Q: The target is small ribosomal subunit protein bS6 from Heliobacterium modesticaldum.

Target sequence: MREYEAVVLVRPNLEEEALQGVIDKFVNLVPQQGGEVVKVDKWGKRRLQYEVKKFKEAFYFLLNFKGEPAVAQELERVMKISDDIIRFLVVRKDEQ

Starting minibinder: NNLNYEGASPEAVEEALSIFRILLEMLKGGMISENFIRRFIEKVRRELGEKLAERLREIAREAQ

Backbone model:
Amino acid sequence: MREYEAVVLVRPNLEEEALQGVIDKFVNLVPQQGGEVVKVDKWGKRRLQYEVKKFKEAFYFLLNFKGEPAVAQELERVMKISDDIIRFLVVRKDEQ
Amino acid sequence: NNLNYEGASPEAVEEALSIFRILLEMLKGGMISENFIRRFIEKVRRELGEKLAERLREIAREAQ
């Protein structure tokens, strides 16, 4: 198993319940794919110095997880096709 | 004021700079690792070119 860090930028114009639903979707995808969630941090809304996909702000959350590479690949695939995700980055935390 | 980076679109450069500034904030707050910063810079190098990646490395050094 490998440790991963994901930083996810969510569109800012979601109401709190919808925002939590987006977060929960990706958090739950990890164990569904056989991984383990280590940490979820809602960092909050931040103003972007420059626009990203026409948004001047984004909601950020951090998702740290453990799993086989396939877990990260599926997480990335689903985030890429989600209309609610502005940007994301998944990085392997440990060296190899 | 956008810098010209090896033909990368101004929008992509602005995105990378915007996101990177926030990643450095997260690093300072202990939320992500320095490896995360290095991997982001490498992704920028591959997608947008060495010049912008070098600029990000400079920004990171100045933030220390």

A: All structures and effects on binding discussed here are computed predictions, not measurements.

Q: The first mutant changes the binder's Met31 to Glu, in a loop where the methionine rests against the target's Asp41 and Trp43. Might it be expected to bind more poorly?

A: Yes, poorer binding is expected, and no reliable pose emerges. Glutamate probably brings an unwelcome negative charge near Asp41. The starting design remains the template, meaning the best design so far, on which each mutant is built.

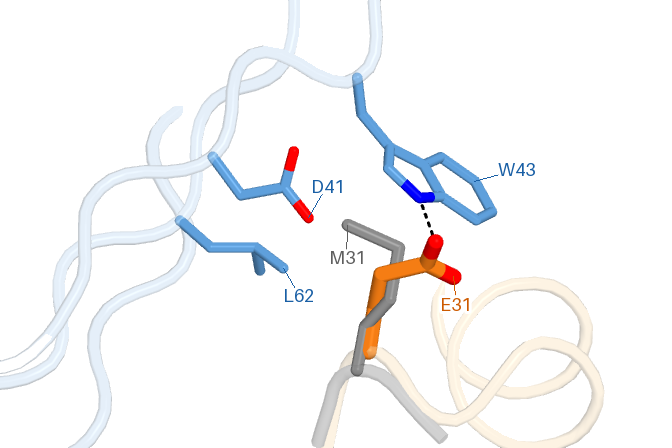
Met31 to Glu beside the target's Asp41, Trp43 and Leu62, with the old side chain gray, the new one orange and target residues blue. Here and below, any dashes link polar atoms that lie close in one sampled model; some don't hold up in repeat predictions, and the text doesn't count them.

Q: The binder's Asn1, at the tip of the chain, has no consistent contact with the target. Is the Asn1 to Tyr mutant predicted to be a better binder than the template?

A: No, it is predicted to be a poorer one. Its placement on the target is uncertain, and the contacts do not explain the loss.

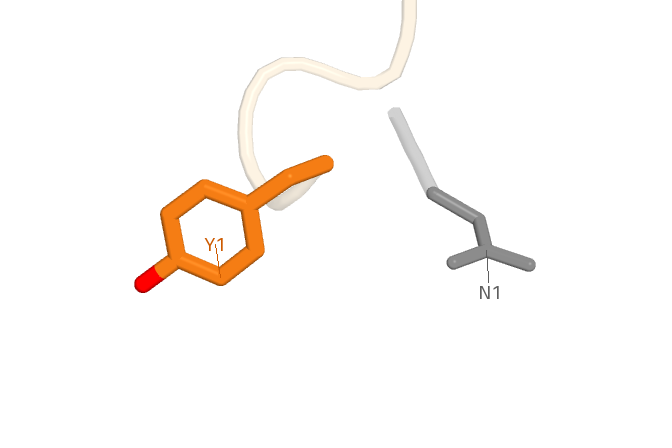
Asn1 to Tyr, with the old binder overlaid on the new pose and no target residue near enough to draw.

Q: Phe36, in the binder's second helix, lies against the target's Glu5, Val7, Leu89 and Val91. If the template acquires Phe36 to Asn, which way would predicted binding move?

A: Steeply downward, most likely, with no dependable pose. A small polar amide presumably cannot cover this largely hydrophobic patch of the target's sheet as the phenyl ring does.

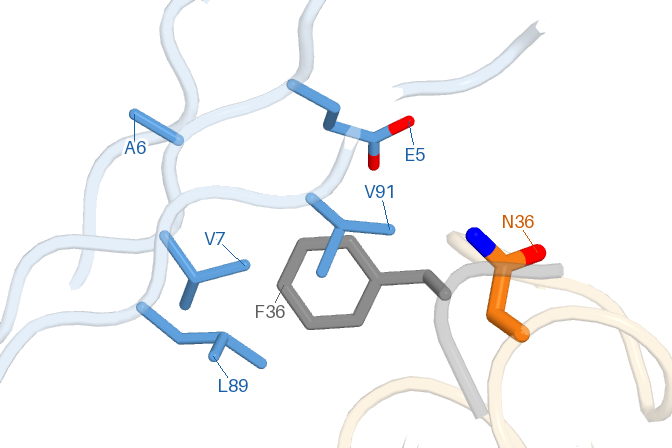
Phe36 to Asn among the target's Glu5, Val7, Leu89 and Val91.

Q: The binder's loop residue Ile32 only grazes the target's Glu5, Val7 and Leu62. With Ile32 to Tyr, is modelled binding tightened or loosened?

A: Greatly loosened, by the look of it, and the binder cannot be placed with confidence. There may be too little room for a tyrosine ring, or isoleucine may help shape the loop.

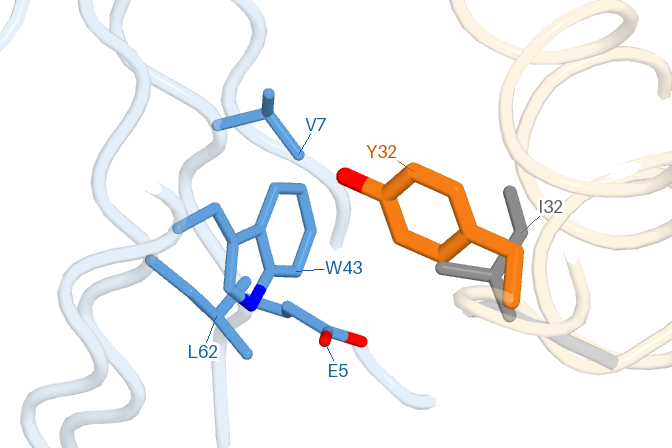
Ile32 to Tyr, overlaid near the target's Glu5, Val7, Trp43 and Leu62.

Q: This mutant combines Glu14 to Arg and Ile22 to Val, in the first helix, with Met31 to Ala. On the target, Glu14 touches Tyr50, Ile22 touches Trp43 and Tyr60, and Met31 touches Asp41 and Trp43. Might poorer binding be expected?

A: No, it is predicted to bind far better, and it becomes the template. Arg14 still meets Tyr50, Val22 sits against the target's Arg46 and Tyr60, and Ala31 keeps Trp43 while leaving Asp41. The binder's Glu25 also settles against Arg46. Smaller side chains may fit more comfortably around Trp43, but no single replacement can take the credit.

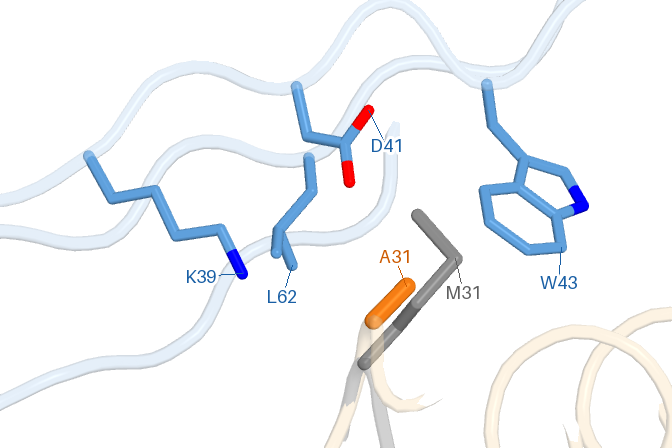
Met31 to Ala beside the target's Lys39, Asp41, Trp43 and Leu62.

Q: Arg14 to Glu restores the binder's original residue where arginine now touches the target's Tyr50. Is this version a better binder in the predictions?

A: Yes, it is predicted to be the better binder and becomes the template, keeping Val22 and Ala31. Glu14 also touches Tyr50, so its own contacts explain little. Elsewhere, the binder's Ser18 gains a hydrogen bond to the target's Leu48 backbone, and the binder's Ile19 reaches the target's Leu9 and Leu48, while the binder's Glu15 and Glu25 lose some packing. The first helix may simply sit better.

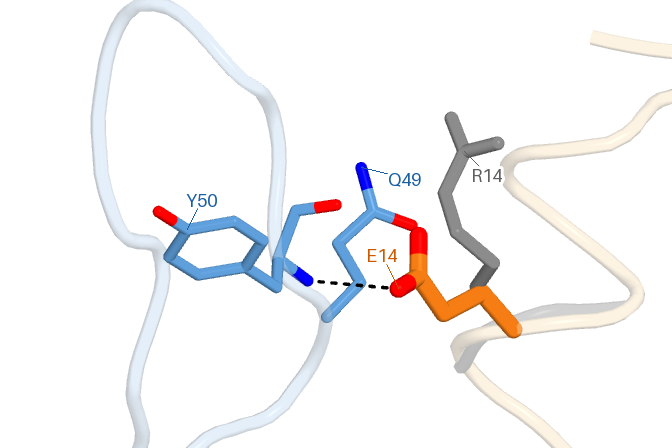
Arg14 to Glu, overlaid near the target's Gln49 and Tyr50.

Q: The binder's Val22 is tucked against the target's Arg46 and Tyr60. Supposing the template takes Val22 to Trp, where would computed binding go?

A: Far downward, most likely. The binder adopts a different pose, with Trp22 against the target's Val7, Leu9, Arg87, Phe88 and Leu89. The indole is probably too large for valine's place, and its new contacts do not make up for the original arrangement.

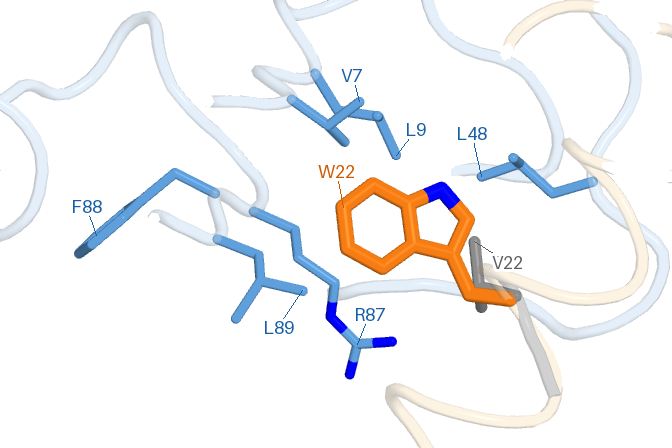
Val22 to Trp, overlaid near the target's Val7, Leu9, Arg87, Phe88 and Leu89.

Q: Glu25, in the binder's first helix, forms a salt bridge with the target's Arg46. Does Glu25 to Gln tighten or loosen predicted binding?

A: It appears to loosen it severely, leaving no trustworthy pose. Glutamine has nearly the same shape but no charge, which suggests that attraction to Arg46 is what matters here.

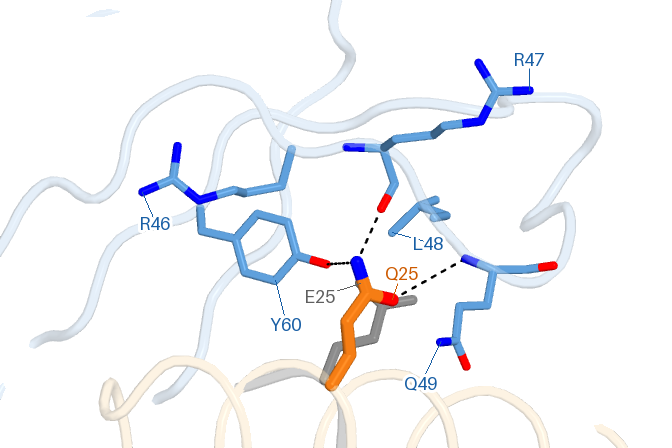
Glu25 to Gln, overlaid near the target's Arg46, Arg47, Leu48, Gln49 and Tyr60.

Q: Take Val22 to Leu, Ile32 to Asn and Ser33 to Lys together. On the target, Val22 meets Arg46 and Tyr60, Ile32 brushes Glu5, Val7 and Leu62, and the binder's loop residue Ser33 hydrogen bonds to Glu5 through backbone and side chain. Should we expect poorer binding?

A: Yes, much poorer binding is expected, and the pose is unresolved. Leucine may crowd its site, asparagine may unsettle the loop, and lysine removes serine's hydroxyl, but these effects cannot be separated.

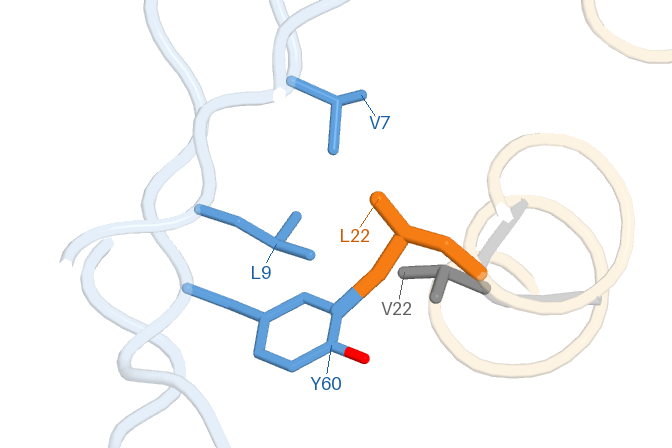
Val22 to Leu, overlaid near the target's Val7, Leu9 and Tyr60.

Q: Phe36 to Met replaces the binder's ring over the target's Glu5, Val7, Leu89 and Val91. Is this mutant predicted to outdo the template?

A: No, it is predicted to bind more poorly. Met36 keeps those partners and adds the target's Ala6, and the first helix gains contacts with the target's Tyr50 and Glu51. However, the binder's Ser18 and Ile19 lose the target's Leu48, and the binder's Asn35 loses a hydrogen bond to the target's Glu95 backbone. A flexible chain may anchor the binder less firmly than a flat ring.

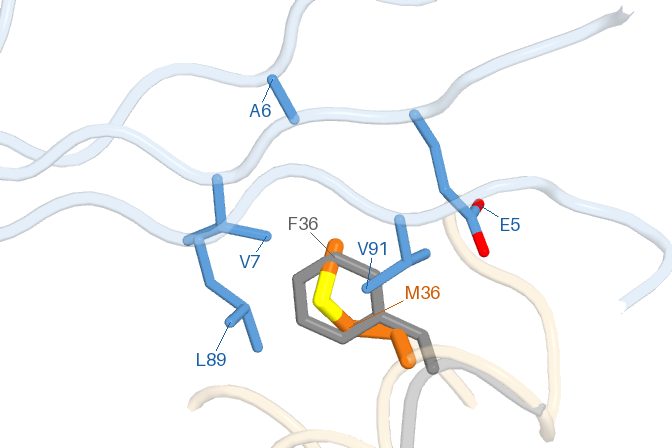
Phe36 to Met among the target's Glu5, Ala6, Val7, Leu89 and Val91.

Q: Arg39, in the binder's second helix, leans on the target's Val91. If the template acquires Arg39 to Lys, which way would modelled binding move?

A: Upward, most likely, so Lys39 joins the template. It leans on Val91 too, and that unchanged contact does not explain the gain. Possibly the slimmer lysine is easier to accommodate.

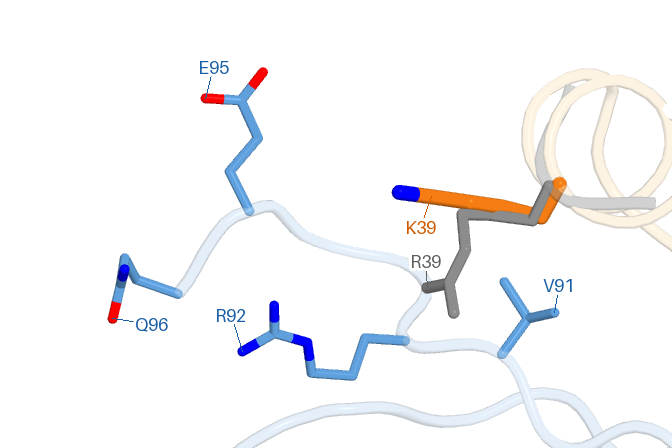
Arg39 to Lys beside the target's Val91, Arg92, Glu95 and Gln96.

Q: The binder's Glu14 now sits against the target's like-charged Glu51, Gly29 in the first helix has no regular partner, and Phe36 covers its usual patch. With Glu14 to Arg, Gly29 to Ala and Phe36 to Met, is predicted binding tightened or loosened?

A: Seemingly neither, so the template stays. Arg14 touches the target's Gln49, Tyr50 and Val52, with a hydrogen bond between its backbone and Tyr50's. Ala29 reaches the target's Trp43, Met36 keeps phenylalanine's partners, and the binder's Ser18 gains contacts with Gln49 and Tyr50. Since Met36 alone is unfavorable in an earlier template, the other replacements may be offsetting it.

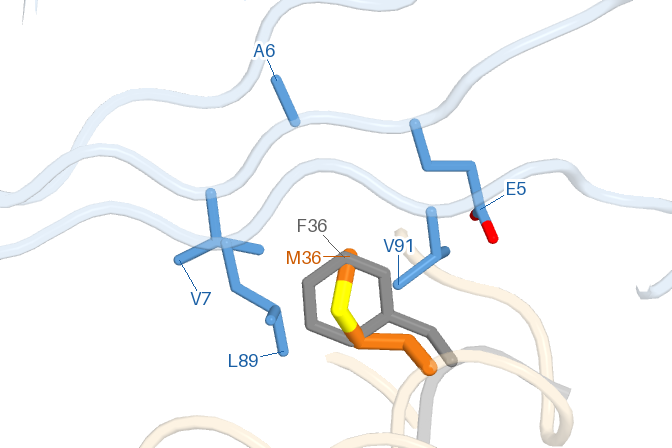
Phe36 to Met in the combined mutant, with the target's Glu5, Val7, Leu89 and Val91.

Q: Consider Asn1 to Tyr, Ser18 to Ile and Ile32 to His. In this template, Asn1 touches and hydrogen bonds to the target's Tyr50, Ser18 lies against the target's Leu48 and bonds to its backbone, and Ile32 skims the target's Glu5, Val7 and Leu62. Might binding be expected to suffer?

A: Yes, far poorer binding is expected, with no convincing pose. Isoleucine cannot make serine's side-chain hydrogen bond, and positions 1 and 32 each fare badly with a lone aromatic replacement, so any of these could contribute.

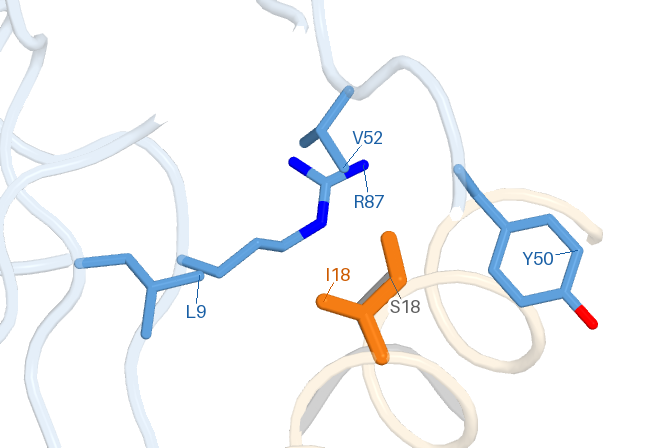
Ser18 to Ile, overlaid near the target's Leu9, Tyr50, Val52 and Arg87.

Q: Another mutant has Glu15 to Asp, Val22 to Lys and Phe36 to Lys. Glu15, in the first helix, forms a salt bridge with the target's Arg87, Val22 meets the target's Arg46 and Tyr60, and Phe36 covers the hydrophobic patch. Is it predicted to be a better binder?

A: No, the prediction is for a far poorer one, of uncertain placement. Aspartate may fall short of Arg87, while the lysines would put positive charge beside Arg46 and on nonpolar surface. Their separate shares are unknown.

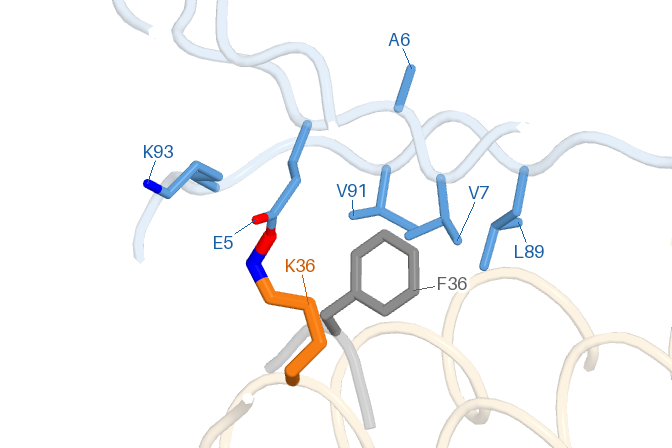
Phe36 to Lys among the target's Glu5, Val7, Leu89, Val91 and Lys93.

Q: Suppose the template takes Glu14 to Arg alone, replacing the glutamate that lies against the target's Glu51. In which direction would predicted binding move?

A: Slightly downward, most likely. Arg14 touches the target's Tyr50 and forms a salt bridge with Glu51, but also approaches the target's positive Lys53. The binder's N-terminus gains contacts, while its Ile19 loses the target's Leu48. The repulsion and lost packing may just outweigh the new bridge.

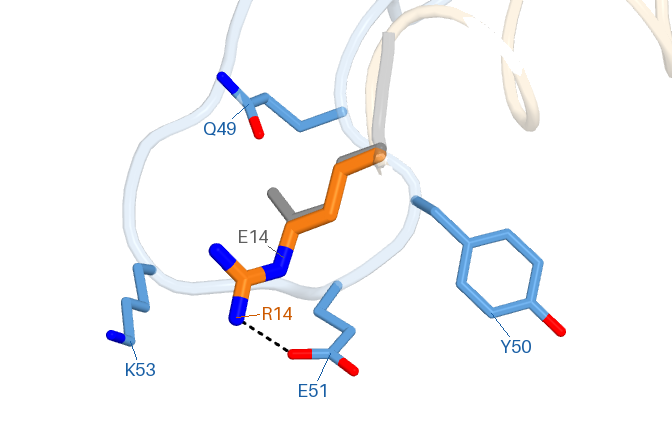
Glu14 to Arg beside the target's Gln49, Tyr50, Glu51 and Lys53.

Q: Which design comes out best overall?

A: The one carrying Ile22 to Val, Met31 to Ala and Arg39 to Lys. It is predicted to bind far better than the starting design, with a confidently modelled interface.

Its sequence: NNLNYEGASPEAVEEALSIFRVLLEMLKGGAISENFIRKFIEKVRRELGEKLAERLREIAREAQ

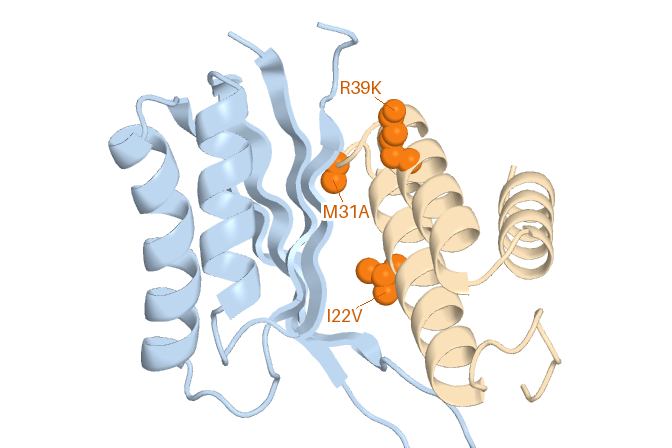
The whole final complex, with the target pale blue, the binder pale orange and side chains that differ from the start as orange spheres.

Q: What does this target want from a binder?

A: The predictions favor hydrophobic cover for its sheet, edged by well-placed polar contacts. Binder position 36 does best with phenylalanine over the target's Val7, Leu89 and Val91. The binder's Ile19, Leu23, Met26 and Phe40 extend that cover, though none is varied here. Near the target's Trp43 and Tyr60, small nonpolar Val22 and Ala31 are favored as a pair.

Binder position 25 needs a negative charge facing the target's Arg46, while lysine at 39 and glutamate at 14 are each preferred to arginine. The best design also pairs its Glu15, Ser18 and Ser33 with the target's Arg87, Leu48 backbone and Glu5, respectively, although no mutant isolates their value.

In the binder, the predictions argue against great bulk at 22, a neutral amide at 25, an acid at 31, tyrosine at 1 or 32, and a polar side chain at 36.